Designing a minibinder for the beta subunit of a C-deglycosylation enzyme

This site on the beta subunit of an actinomycete C-deglycosylation enzyme poses a problem of mixed chemistry. Built mostly from loops, it sets aromatic and aliphatic side chains beside positively charged arginines and exposed backbone. A binder has to cover the greasy parts without stranding the polar groups, which need either water or a new partner.

The target sequence is: MFRERIIVDDSLAVTPDGYELAVRLPWYRALPVSAIEQLEVTLDGARAPDDAITFEVNGRARTLAEARGDWDDVWYVLDDALVRVAAPAPGPAGGTHELQVVLGVRIPYLPVAGKPLLMTERCTKTMPAKETAA

The starting design, a 73-residue minibinder, is: GLTERDRRFLRLLEEFMEEFFELRERYRRRGERPNRREARALKERFLERARSKGLGRDPLLYDEFYDFSRDNQ

All structures and changes in binding described here are computed, not measured. Each mutant is made from the best design so far, called the parent sequence, and compared with it. At the start, the binder meets the target mainly through its first helix and a long loop near its C-terminus.

Mutant 1. With E14→Y, G56→A, D67→Q and F68→L, the binder is predicted to grip the target far worse. In the parent, E14 rests on target F2, D67 forms a salt bridge with target R29, and F68 lies against target V77 and L78, while G56 has no lasting contact. The mutant cannot be placed reliably, so no single substitution can be blamed.

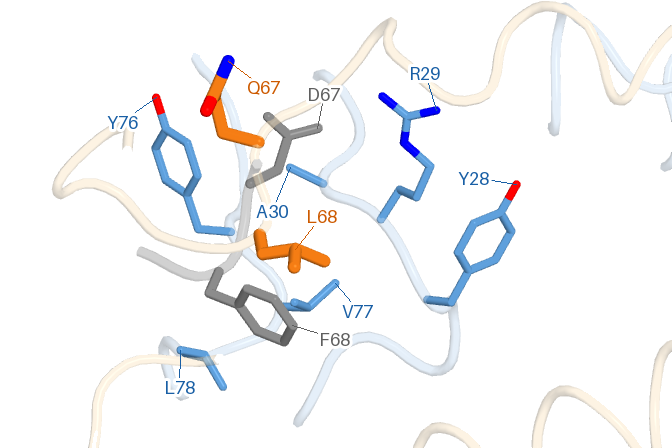
Binder F68→L and D67→Q near target R29, V77 and L78, with old side chains in gray, new ones in orange and target residues in blue. These views use one predicted model apiece and draw its polar contacts as dashes; some don't hold up in repeat predictions, and the text doesn't count them.

Mutant 2. Consider E14→K alone, which is expected to worsen binding greatly. The lysine gives up the glutamate's contact with target F2, and the salt bridge from binder E22 to target R5 also disappears. Since the target has R3 and R5 in this stretch, a positive side chain is probably a poor electrostatic match.

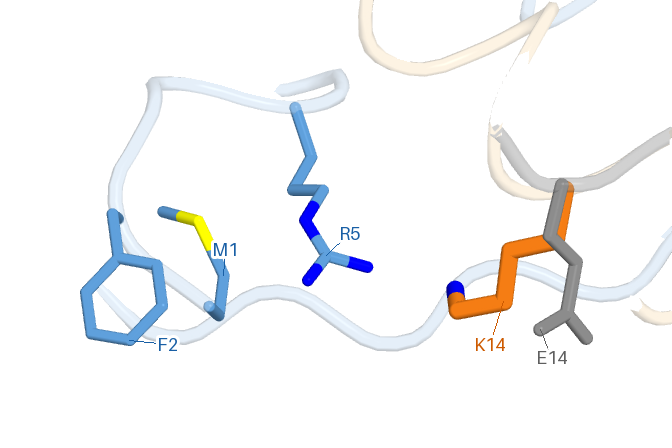
Binder E14→K beside target M1, F2 and R5.

Mutant 3. With E18→D, R57→K, L60→F and F65→Y, predicted affinity sinks below that of the parent sequence. Aspartate keeps the charge of E18 but is one carbon shorter, and it loses both target F2 and the salt bridge to target R5. The three loop substitutions between them surrender packing on target L110 and Y28, so either region could be responsible.

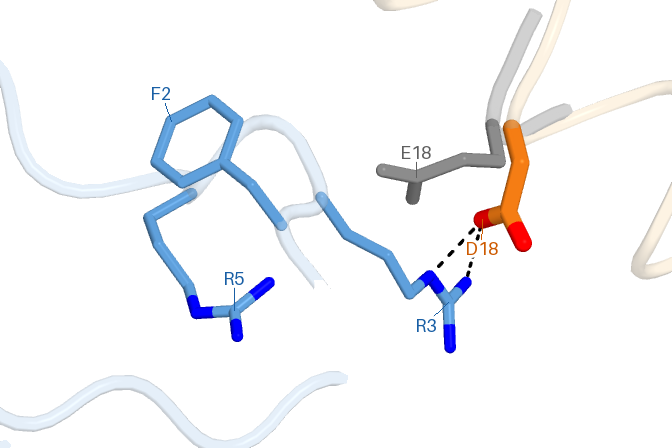
Binder E18→D with target F2, R3 and R5.

Mutant 4. With G1→S, K43→E, E64→M and F68→W in place, modelled binding is about the same, and the parent is retained. Binder E43 gains a hydrogen bond to target Y28 and M64 settles against that ring, while binder F65 leaves it. W68 preserves the packing and backbone hydrogen bonds with target V77 and L78, and S1 stays peripheral. Gains and losses may simply cancel.

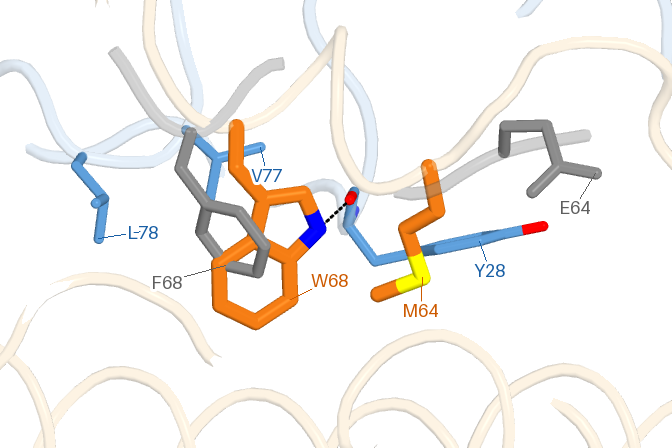
Binder F68→W and E64→M with target Y28, V77 and L78.

Mutant 5. With E14→Q, the binder's computed grip is far worse. The glutamate sits against target F2, whereas the glutamine mutant has no dependable bound arrangement. Glutamine is nearly the same size but neutral, so this result and the lysine together suggest that the negative charge itself matters.

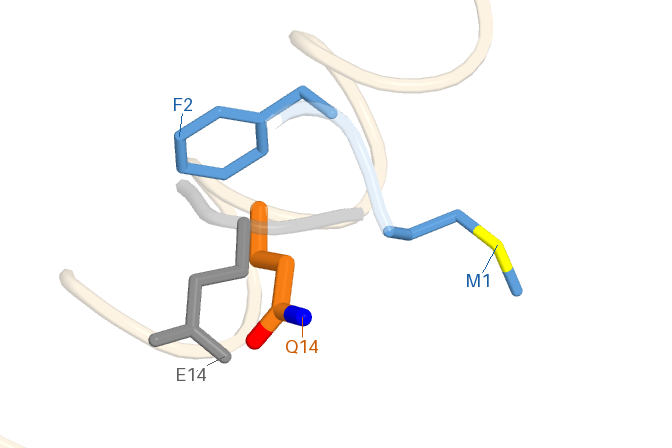
Binder E14→Q next to target M1 and F2.

Mutant 6. Consider F20→Y, which is predicted to worsen binding. The ring stays on target Y28 but leaves target V77, and binder R24 and R28 lose hydrogen bonds to the backbone of target L25 and L78, respectively. The added hydroxyl may be hard to accommodate in this largely nonpolar spot.

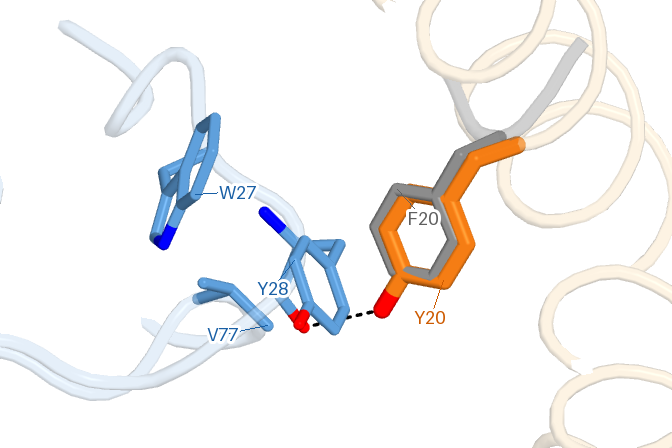
Binder F20→Y with target W27, Y28 and V77.

Mutant 7. For L12→A, M17→Q, P34→L and D67→A, expected affinity falls far below the parent's. No trustworthy complex emerges to show why. One suspect is the polar replacement of M17, which nestles against target F2, W27 and Y28. However, P34 on target L78 and D67 on target R29 change too; only L12 has no regular contact to lose.

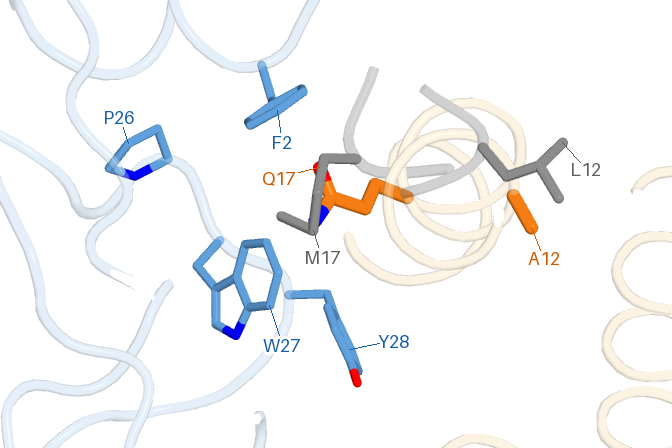
Binder M17→Q and L12→A, shown with target F2, P26, W27 and Y28.

Mutant 8. With L13→Y in place, predicted binding is much weaker than for the parent sequence. The leucine leans on target W27, but the tyrosine mutant finds no convincing position on the target. Its larger, rigid ring and polar tip probably do not fit the space that leucine fills.

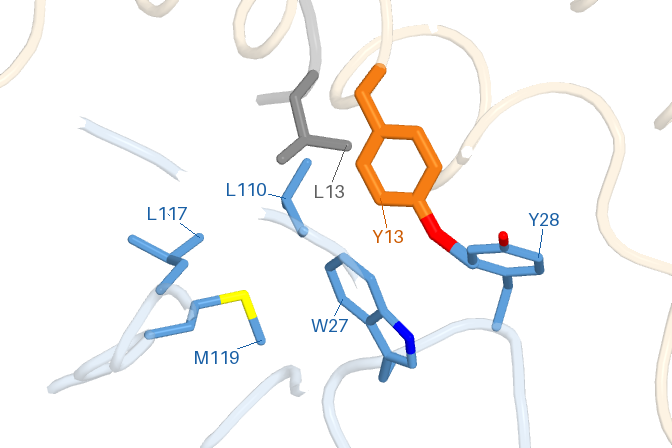
Binder L13→Y among target W27, Y28, L110, L117 and M119.

Mutant 9. With R24→Q, the binder holds the target less well in the model. Its arginine donates hydrogen bonds to the backbone of target L25 and V77 and lies along V77 and L78. Glutamine keeps only the L78 contact, and binder R28 loses its salt bridge to target D80. New polar contacts elsewhere apparently fail to compensate.

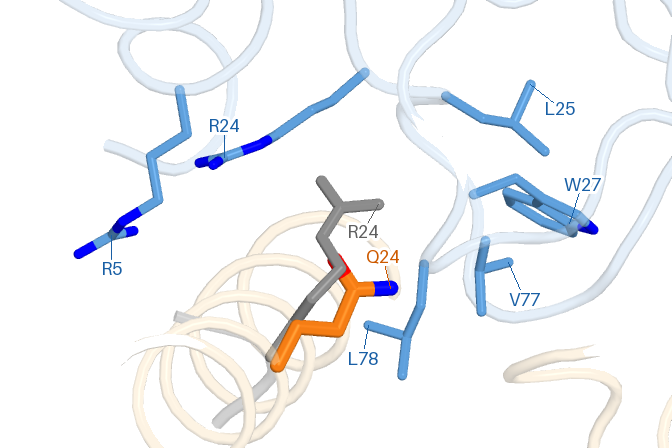
Binder R24→Q near target L25, V77 and L78.

Mutant 10. Consider R24→I, A50→L, P59→A and F68→L, which together are predicted to improve binding and give the new parent sequence. Like glutamine, I24 touches only target L78, so the arginine's hydrogen bonds are dispensable in this combination; a nonpolar replacement may suit that leucine better than an amide does. Binder A59 now packs against target Y109, and binder F21 reaches target V77. L68 keeps the contacts with target V77 and L78, while L50 stays off the interface. The credit cannot be divided among the four.

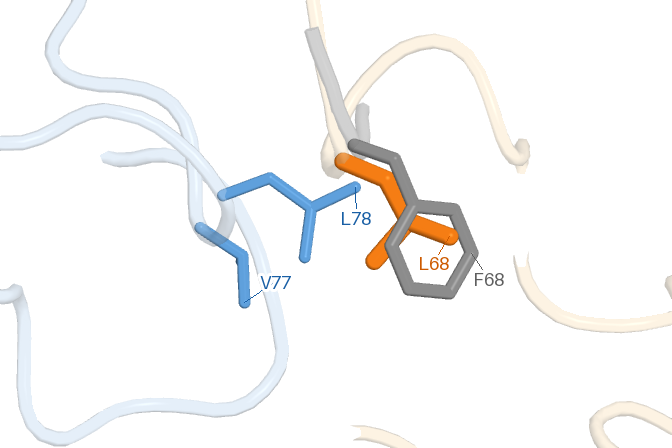
Binder F68→L with target V77 and L78.

Mutant 11. The F65→P mutant's computed affinity rises above the parent's, and the proline is carried forward. Neither this parent's F65 nor the proline makes a persistent target contact, so the effect appears indirect. Binder F21 gains contact with target Y28, and binder R28 no longer sits close to the like charge of target R5. Proline restricts the backbone and may help set the loop's shape.

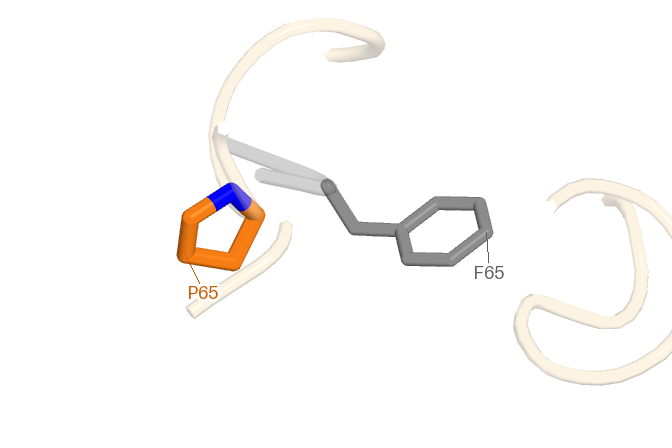
Binder F65→P, with no target residue close enough to be drawn.

Mutant 12. With L10→Y, R28→D, Y62→F and D67→K in place, binding is expected to be far weaker. Some changes look helpful: D28 pairs with target R5, F62 meets target Y28 and L110, and Y10 retains target V112 and L117. But K67 replaces a salt bridge to target R29 with a like-charge encounter, and binder D6 loses target V112. Repulsion at position 67 and extra bulk at position 10 are both plausible causes.

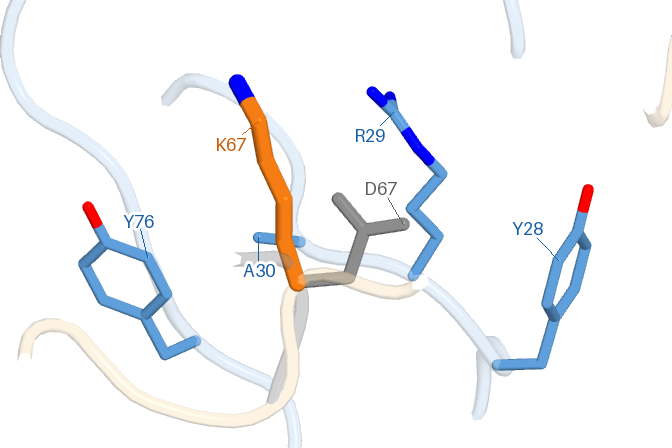
Binder D67→K with target Y28, R29, A30 and Y76.

Mutant 13. With R57→S, E64→Q, L68→A and R70→Q, the binder is modelled to grip worse. A68 loses both packing and backbone pairing with target V77 and L78, suggesting that a larger side chain helps hold that backbone in place. The other substitutions remove hydrogen bonds to target P111 and N58 and loosen contact with target R29, so the cost may be shared.

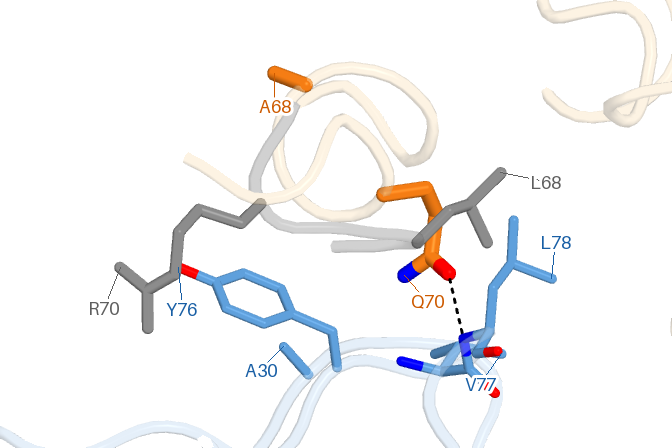
Binder L68→A and R70→Q near target A30, Y76, V77 and L78, with the parent overlaid on the mutant's pose.

Mutant 14. Consider D67→L, which leaves predicted binding about the same and is not adopted. The salt bridge to target R29 and the backbone hydrogen bond with target V77 both go, and the leucine only grazes target A30, Y76 and V77. Losing this salt bridge therefore seems unlikely, by itself, to explain the earlier setbacks involving position 67. Exposed ion pairs often contribute little because water competes for both partners.

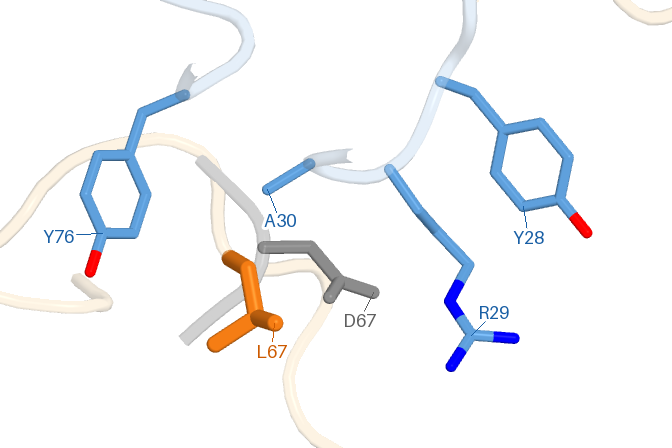
Binder D67→L beside target Y28, R29, A30 and Y76.

Mutant 15. For L2→N, F9→L, L10→Y and L68→R, modelled affinity drops far below that of the parent sequence, and the binder shifts on the target. N2 loses a glancing contact, L9 lets go of target L110, and Y10 lets go of target V112. R68 abandons target V77 and L78 for N58, Y76 and D79. Its new hydrogen bond and salt bridge apparently cannot repay the lost hydrophobic packing.

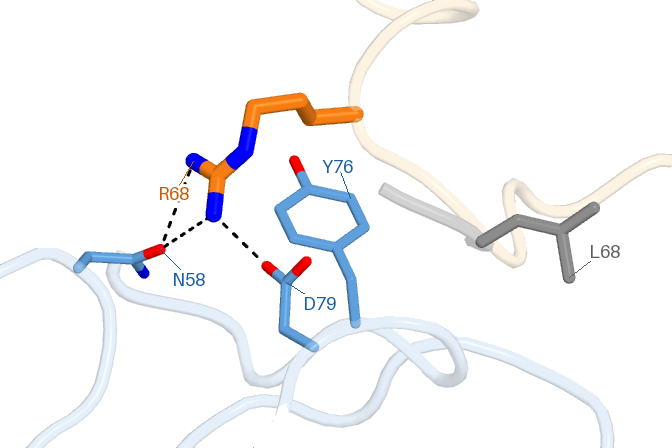
Binder L68→R near target N58, Y76 and D79, with the parent overlaid on the mutant's pose.

Mutant 16. With L2→W, D6→F, M17→Y and R57→G in place, computed binding is far weaker. In the parent, L2 brushes target V112, D6 rests on it, and R57 bonds to the backbone of target P111. Tyrosine may be too rigid to replace M17 among target F2, W27 and Y28, but without a reliable structure of this complex the cause remains open.

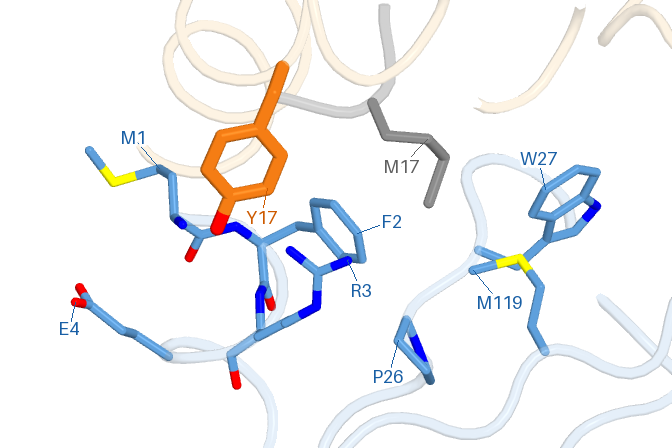
Binder M17→Y near target F2, P26, W27 and M119, with the mutant overlaid on the parent's pose.

The best design overall is mutant 11, which carries R24→I, A50→L, P59→A, F65→P and F68→L. It is predicted to bind better than the starting design, and its interface is modelled with confidence.

Its sequence is: GLTERDRRFLRLLEEFMEEFFELIERYRRRGERPNRREARALKERFLERLRSKGLGRDALLYDEPYDLSRDNQ

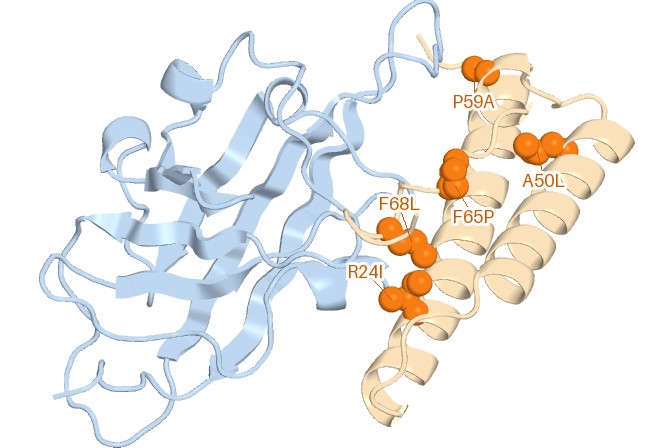
The whole final complex, with the target in pale blue, the binder in pale orange and side chains that differ from the start as orange spheres.

The predictions favor a binder whose first helix presents a closely fitted hydrophobic face. Binder L13, F16, M17, F20 and F21 cover target F2, W27 and Y28, while binder F9 and L10 cover target L110, V112 and L117. Beside that face, binder position 14 prefers glutamate, which pairs with target R3 in the final design. Keeping binder E18 also looks sensible, though it is never changed alone.

In the binder's loop, the models favor proline at 65 and, on evidence from combined substitutions, a sizeable hydrophobic residue at 68, whose backbone pairs with target V77 and L78. The salt bridge from binder D67 appears optional. The clearest things to avoid in the binder are lysine or glutamine at 14, tyrosine at 13 or 20, and glutamine at 24. Replacing M17, or placing tyrosine at 10 or lysine at 67, also accompanies much weaker predicted binding, although always alongside other substitutions.